# Designing an antibody Fv against a DUF4314 domain-containing protein

The target, a DUF4314 domain-containing protein from Spirochaetota: MDYECDSTLAELKKRFPAGALVELVKMEDGDSPPMGAKGEVLHVDALGTVHVLWETGSTLGIIPSVDEIRLVSEAQGGGNG

The starting Fv, with VH and VL each numbered sequentially: VH: QVQLVQSGAEVKKPGSSVKVSCKASGGSSSSVILSWVRQAPGQGLEWMGWISPIFGSANYAQKFQGRVIITADESSNTAYMELNSLKSEDTAVYYCAKREFEDASPSSRYYVNYLGIWGQGTMVTVSS VL: DIVLTQTPLSLPVSLGDQASISCRSSQSPLNSNGPPPVHWYLQKPGQSPKLLIYKVSDRASGVPDRFSGSGSGTDFTLKISRVEAEDLGVYFCSQSLKGLRYTFGAGTKLELK

Predicted complex (target, then binder):
Amino acid sequence: MDYECDSTLAELKKRFPAGALVELVKMEDGDSPPMGAKGEVLHVDALGTVHVLWETGSTLGIIPSVDEIRLVSEAQGGGNG
Amino acid sequence: QVQLVQSGAEVKKPGSSVKVSCKASGGSSSSVILSWVRQAPGQGLEWMGWISPIFGSANYAQKFQGRVIITADESSNTAYMELNSLKSEDTAVYYCAKREFEDASPSSRYYVNYLGIWGQGTMVTVSS
Amino acid sequence: DIVLTQTPLSLPVSLGDQASISCRSSQSPLNSNGPPPVHWYLQKPGQSPKLLIYKVSDRASGVPDRFSGSGSGTDFTLKISRVEAEDLGVYFCSQSLKGLRYTFGAGTKLELK
């Protein structure tokens, strides 16, 4: 029974839908955007990678087991609008 | 099908500035993401930078940092590239090009990125 | 930044010849999902560059099947099986570093002997 794995992927897809605005909290890739960079979620793939278009132009994806992002859009349209 | 139409050719004096526009038309309702590339006469292609349309953050090639300003007007689907303190070596054709994103493979942390549609180019001549 | 080295820089041909253009990338990724894919552009005289091949081997819309791309690692090749007059121009390879910067090779001019 693998409810935890299925629930985790489904929960990632719910939390990070396409268009969600996120902020980079932690990433240990040498090519990572700066910590605190903003991005827009492109999609969450079947492996659980959260693909993001970062404000830097990068599309480096988030691996949730080692990287961390948080929702900026939870405050709704926080930015220039 | 997206089309990119750039402003017309310009002749400039050294020390002045130029601002080239690139208007996107056609295609989907999604925002068009543009990069700027230049080509000096008889030479290769040189990427200049791009801007995030959502966040307004620009990213520039190191060579142009401090002299280039890239902006976008989402309401008119128009991007602008301004190059300041012009020198004769800035004589070139300046292109805008549509950035394309595609899924590369299931294991890739990156989308594939390439320049799918190019504007017609804007010749900027810097002469004394 | 990635440096892309194209060889040859000039490729004189006769119509009907096979042509082969090499692009070598300076970057060998150690921790990523392989090297970035190479893309190829053709710039005909007096025109803007146009996408020819993307993702190493995928032909852009309208590109004839006499064009093929291949390669892996740091070595990539564009081949034209039978050169036609409309194929003349400058060929550029390109990569984007992790979805950010676009780097171009210096170009290979395909021209008649």

Every structure and binding effect here is a computer prediction rather than a measurement.

## Mutant 1

Problem: Does VH Y110L with VL K98Y strengthen the binder's hold on the target?

Solution: No, predicted binding stays roughly where it was. VH position 110 leaves target L60 and only grazes H51. VL position 98 loses its salt bridge to target D31, but the new tyrosine rests against D31 and L60 and hydrogen-bonds to T59 through its backbone. Gains and losses may cancel. The starting design remains the incumbent.

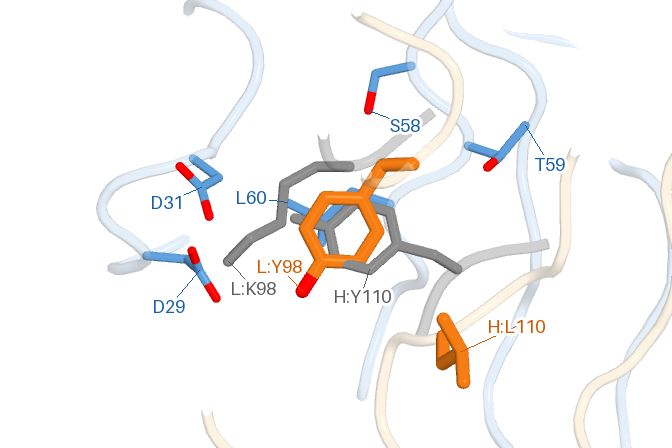
VL K98Y and VH Y110L near target D31, T59 and L60, with old side chains gray, new ones orange and target residues blue. Each close-up shows one of several predicted models, with close polar atoms joined by dashes; the text goes by what most predictions agree on, which may be fewer bonds.

## Mutant 2

Problem: VH N59V/S107K/S108V/Y110H would impair recognition of the target. True?

Solution: True, predicted recognition is badly impaired. In the incumbent, VH N59 hydrogen-bonds to the backbone of target E55, which a valine side chain cannot do. VH Y110 leans on target L60, while the two serines skim L47 and H51. The mutant cannot be placed reliably on the target, so the damaging swap is unclear.

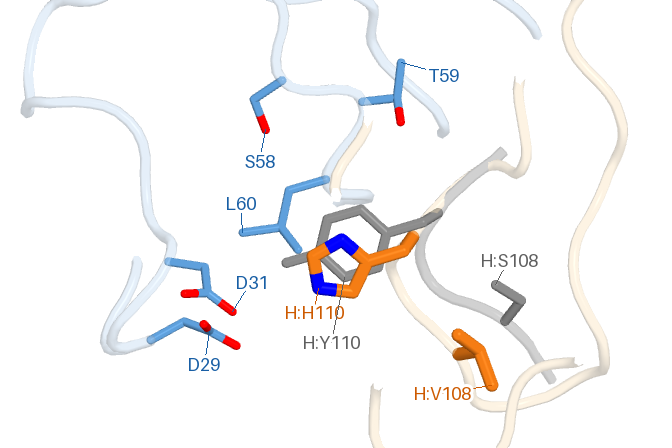
VH Y110H and S108V near target D31, T59 and L60.

## Mutant 3

Problem: What is your call on VH F101V/N113S: keep, cut, or indifferent?

Solution: Cut; predicted binding worsens. VH F101 covers target L53 and T59, and VH N113 hydrogen-bonds to T59. Both replacements are shorter and may fall short of those partners, although the mutant's pose is too uncertain to confirm it.

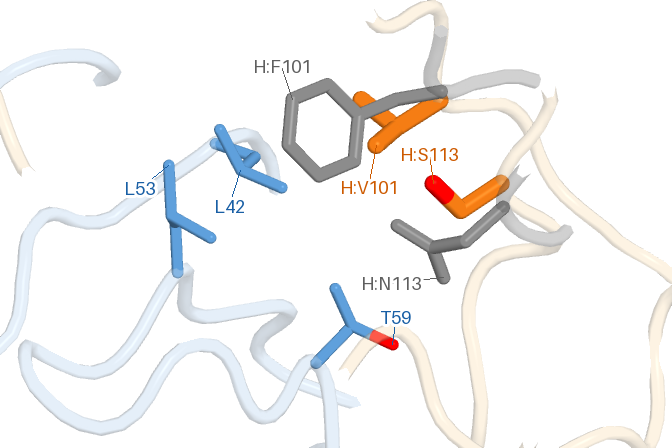
VH F101V and N113S beside target L42, L53 and T59.

## Mutant 4

Problem: Does VH F101L/D103E improve complementarity at the interface?

Solution: Yes, predicted binding improves. VH L101 keeps the hydrophobic contact with target L53 while releasing T59. VH D103 had no stable partner, but the longer glutamate reaches target H43, despite the nearby negative charge of D45. VH F55 also picks up target L21.

The bond from VH N113 to target T59 disappears, so it seems dispensable. The added reach plausibly helps, though neither swap is tested alone. This mutant becomes the incumbent.

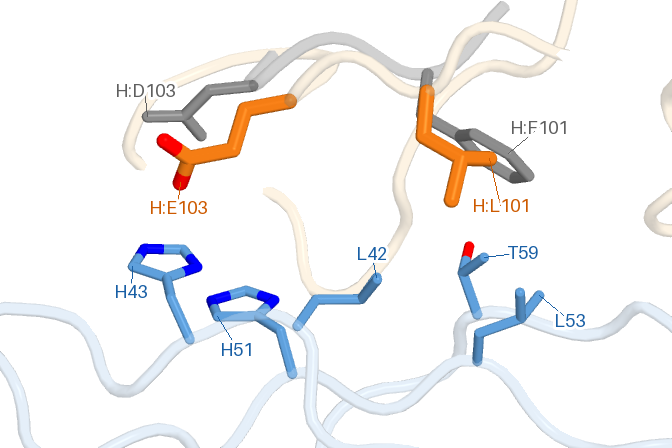
VH F101L and D103E near target H43, H51 and L53.

## Mutant 5

Problem: Does VH I54Y/Y111K tighten the grip on the target?

Solution: No, binding is predicted to weaken. VH position 54 touches target E40 either way. VH Y111 lies against target L42, H43, H51 and T59. Lysine preserves its hydrogen bonds to H43 and T59 but no longer nestles against H43, and VH E103 loses that histidine too. A flexible chain may be a poor substitute for a flat ring here.

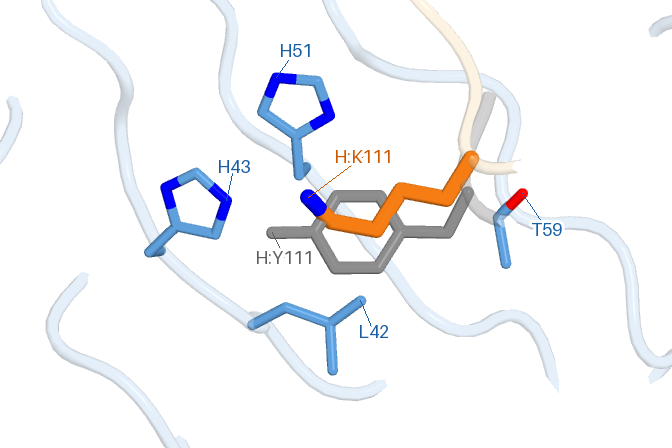
VH Y111K among target L42, H43, H51 and T59.

## Mutant 6

Problem: VH F55R/R109I/Y111W would harm recognition. True?

Solution: True, and the predicted harm is large. Three well-connected residues change together. VH F55 covers target L21, K38 and G39, where arginine would bring positive charge next to a lysine. VH R109 forms salt bridges with target D29 and D67, which isoleucine cannot, and VH Y111 gives way to a bulkier ring. No dependable pose emerges to separate these effects.

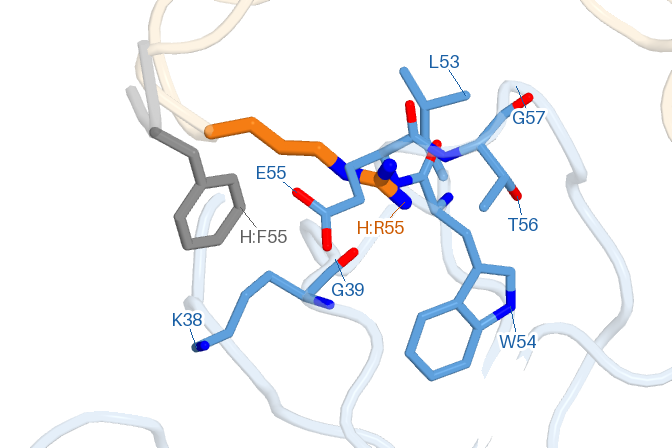
VH F55R near target K38, G39 and E55, with the mutant laid onto the incumbent's pose.

## Mutant 7

Problem: Keep, cut, or indifferent on VH R109Y/Y110T?

Solution: Cut; predicted binding falls steeply. Besides its salt bridges, VH R109 lies along target L60 and I63 and hydrogen-bonds to the G61 backbone. In the incumbent, VH Y110 touches target L60 and hydrogen-bonds to D31. The mutant's placement is uncertain, but removing a positive charge from this acidic patch is a likely cost.

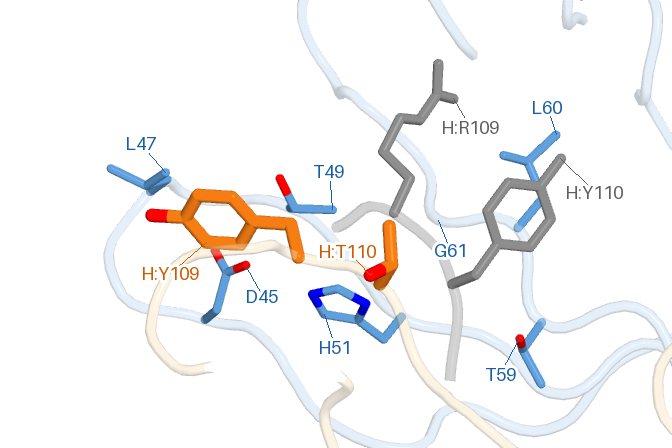
VH R109Y and Y110T near target H51, L60 and G61, overlaid on the incumbent's pose.

## Mutant 8

Problem: Does VH Y111W with VL G99S make a better fit to the target?

Solution: No, modelled binding worsens. Tryptophan touches the same target residues as tyrosine, but its side-chain hydrogen bond goes to H51 instead of H43, and VH E103 slips off H43. VL position 99 loses its faint contact with target G57 and S58. Aromatic character alone may be insufficient at VH 111, though the VL swap could share the blame.

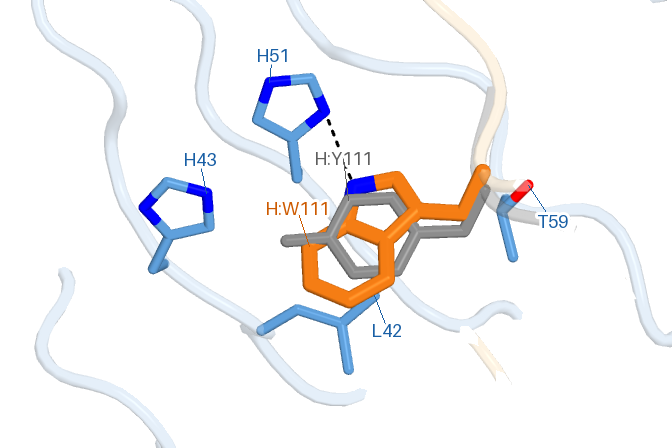
VH Y111W against target L42, H43, H51 and T59.

## Mutant 9

Problem: Does VH S57T/S108T/R109G/Y110W strengthen binding?

Solution: No, predicted binding gets much weaker. Threonine is a modest change for VH S57, which hydrogen-bonds to target E55, and for VH S108, which brushes H51. Glycine, however, removes the whole side chain that pairs with target D29 and D67, and loosens the loop beside a new, bulky tryptophan. That is a plausible cause, but there is no trustworthy pose to check.

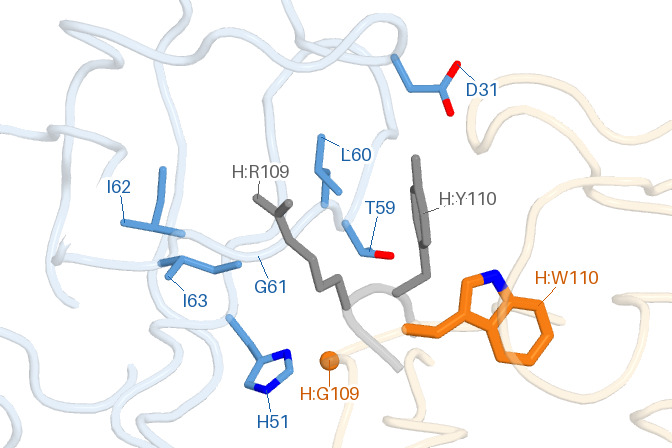
VH R109G and Y110W near target D31, L60 and I63, superposed on the incumbent's pose.

## Mutant 10

Problem: VH S57H/S108H/Y110L/Y111N would impair recognition. True?

Solution: True, recognition is predicted to suffer greatly, even with VH R109 intact. Histidines replace small serines beside target E55 and H51, and both tyrosine rings go. VH Y110L was tolerated in mutant 1, in different company, so suspicion leans toward the other swaps. Asparagine would cover much less of the target's L42/H43/H51 surface, but the mutant's binding mode is unresolved.

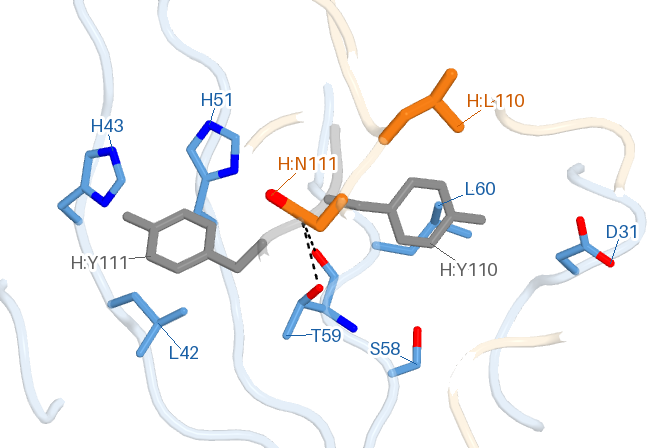
VH Y111N and Y110L near target H43, H51, T59 and L60.

## Mutant 11

Problem: Your call on VH R99N/E102F/Y114A: keep, cut, or indifferent?

Solution: Cut; computed binding worsens. VH R99 only skims target L53, and the other two positions have no lasting target contact before or after. Yet VH E103 loses target H43, and VH N59 loses a hydrogen bond to the T56 backbone. The swapped residues may help shape the binding loops.

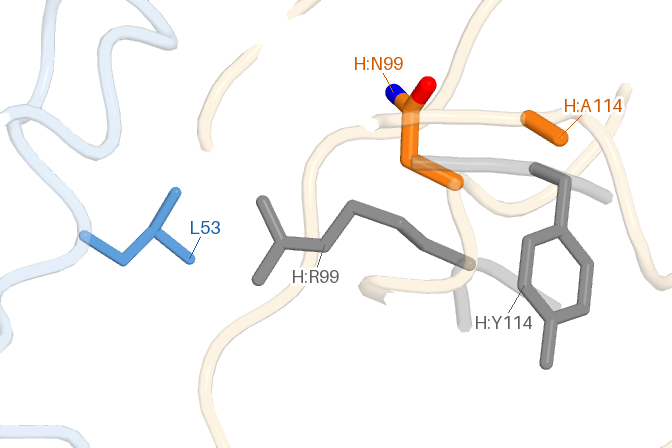
VH R99N and Y114A, with target L53.

## Mutant 12

Problem: Does VH S52I with VL K98S/G99N improve complementarity?

Solution: Yes, predicted binding improves greatly. VH S52 had no stable contact in the incumbent, whereas isoleucine settles against target L53 and E55. VH I33 joins it at L53, and VH S31 and F55 gain contacts with target E40. VL K98 had already lost its hold on the target, and the new VL residues only brush the T56–T59 loop.

Better hydrophobic cover of target L53 may outweigh the hydrogen bonds lost by VH S57 and N59, although the credit belongs to the swaps as a set. This is the new incumbent.

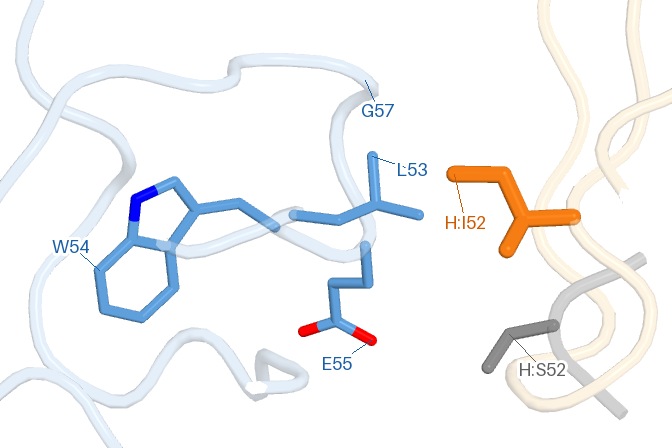
VH S52I beside target L53, W54 and E55.

## Mutant 13

Problem: Does VH L101R/S108L/R109K give a firmer hold on the target?

Solution: No, the predicted hold is far weaker, and the pose becomes uncertain. VH L101 now touches target L42, a hydrophobic neighbor ill suited to arginine. Leucine adds bulk where VH S108 skims target D45 and H51. Lysine keeps the charge at VH 109 but lacks arginine's forked tip, which may be needed to engage both target D29 and D67.

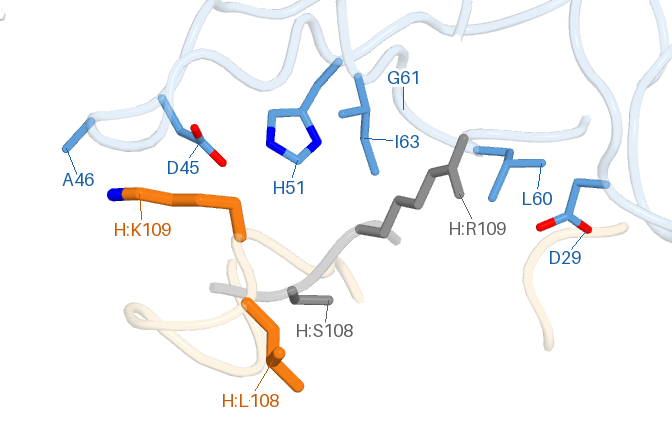
VH R109K and S108L near target D29, D45 and H51, laid onto the incumbent's pose.

## Mutant 14

Problem: VH V32L/I33V with VL N33D/L97D would impair recognition. True?

Solution: Not true; recognition is predicted to improve. The contacts do not explain why. VH position 33 draws back to a light touch on target L53, VH L101 loses L42, and the other swapped positions have no stable target contact before or after. An indirect effect on the loops is possible. This mutant takes over as the incumbent.

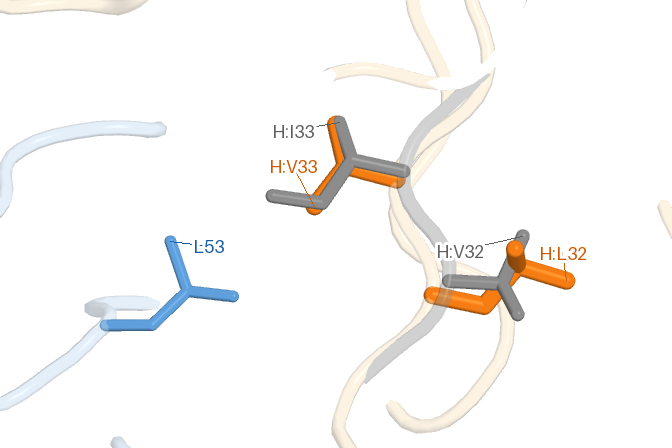
VH I33V and V32L near target L53.

## Mutant 15

Problem: Keep, cut, or indifferent on VH I52S/R109A/Y110F/Y111W?

Solution: Cut; predicted binding drops sharply. Serine gives up the isoleucine that rests on target L53 and E55, alanine cannot bridge to D29 or D67, and tryptophan replaces the tyrosine bonded to H43. VH Y110 by now only grazes target T59. The complex cannot be modelled with confidence, and several losses probably add up.

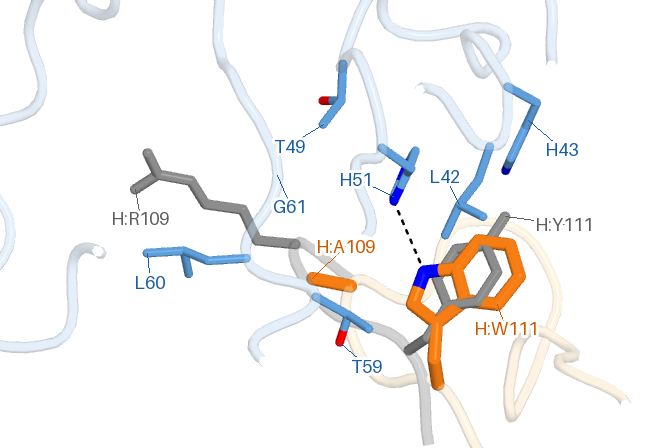
VH Y111W and R109A near target H43, H51, L60 and G61.

## Mutant 16

Problem: Does VH Y114A with VL P37Y/D58N improve the match to the target?

Solution: No, computed binding is much worse. None of these positions holds the target before or after, and the small shift at target L53, which trades VH L101 for V33, hardly explains the drop. VH Y114A also appeared in mutant 11, hinting that this tyrosine supports the loop. Losing a rigid VL proline could matter too.

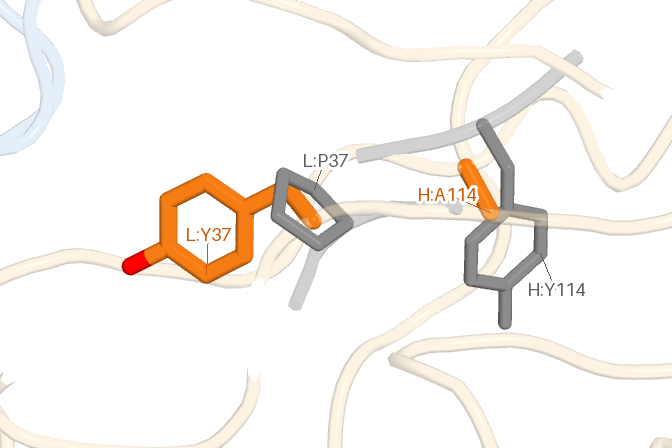
VH Y114A and VL P37Y, with no target residue close enough to draw.

## Mutant 17

Problem: Does VH I52K/Y110R with VL S98D strengthen the hold on the target?

Solution: No, predicted binding weakens greatly, despite new salt bridges from VH K52 to target E40 and VH R110 to target D31. VL D98 puts a negative charge beside that same D31. Nearby contacts also rearrange: VH W50 loses target T56, VH I54 loses E40, and VH F55 moves from L21 to L53 and W54. The new charge pairs apparently cannot repay the repulsion and disturbed packing.

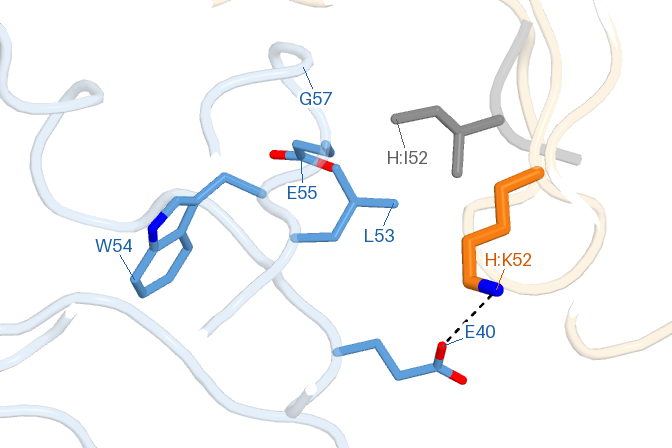
VH I52K near target E40, L53 and E55.

## Mutant 18

Problem: VH I52M/S57T/Y111R would impair recognition. True?

Solution: True, predicted recognition declines. Methionine preserves the contacts with target L53 and E55, while threonine keeps the hydrogen bond to the E55 backbone but fits less closely. Arginine still bonds to target H43 and T59 but loses L42. VH L101 shifts from target L53 to L42 and T59, and VH E103 again lets go of H43. As in mutants 5 and 8, tyrosine at VH 111 may help hold that arrangement together.

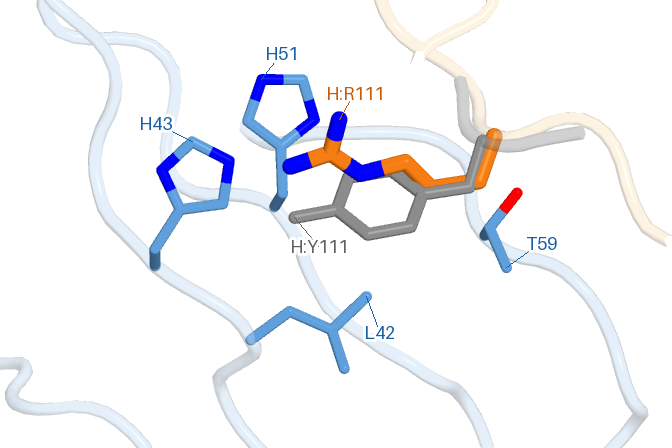
VH Y111R among target L42, H43, H51 and T59.

## The final incumbent

Mutant 14 is the best design overall, with a confidently modelled interface and far better predicted binding than the start. It carries VH V32L/I33V/S52I/F101L/D103E and VL N33D/L97D/K98S/G99N.

Its sequence: VH: QVQLVQSGAEVKKPGSSVKVSCKASGGSSSSLVLSWVRQAPGQGLEWMGWIIPIFGSANYAQKFQGRVIITADESSNTAYMELNSLKSEDTAVYYCAKRELEEASPSSRYYVNYLGIWGQGTMVTVSS VL: DIVLTQTPLSLPVSLGDQASISCRSSQSPLNSDGPPPVHWYLQKPGQSPKLLIYKVSDRASGVPDRFSGSGSGTDFTLKISRVEAEDLGVYFCSQSDSNLRYTFGAGTKLELK

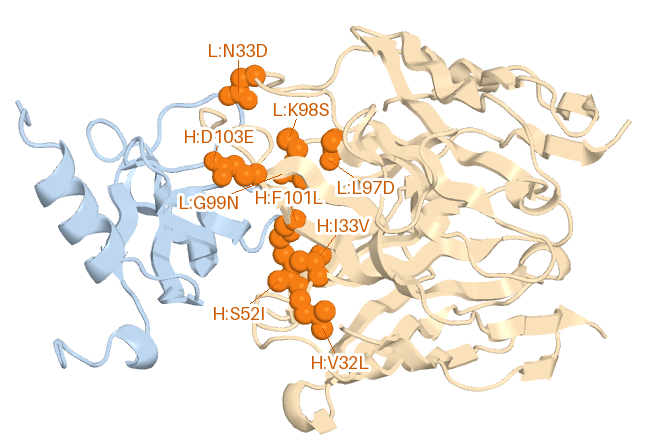
The final complex, with the target pale blue, the binder pale orange and side chains that differ from the start as orange spheres.

## What this target wants

The predictions favor an interface carried mainly by the second and third VH binding loops. Since swaps always came in groups, preferences at single positions remain inferences.

At VH 109, they favor arginine, which pairs with target D29 and D67 and lies along L60, G61 and I63. Every mutant replacing it, even with lysine, fares far worse. At VH 111, they favor tyrosine against target L42, H43, H51 and T59, with glutamate at VH 103 also bonding to H43.

Around target L53, the predictions favor medium-sized hydrophobic side chains: isoleucine at VH 52 and leucine at VH 101. VH F55 supplies an aromatic ring over target L21 and K38–E40, flanked by VH I54 on E40 and the small, polar VH S57 on E55. VH W50 and VL L100 cover the turn at target G57.

The predictions argue against putting charges at those hydrophobic positions, placing an acid beside target D31, or trading established packing for extra salt bridges. They also favor caution with residues such as VH Y114 and VL P37, which make no steady target contact but may support the loops that do.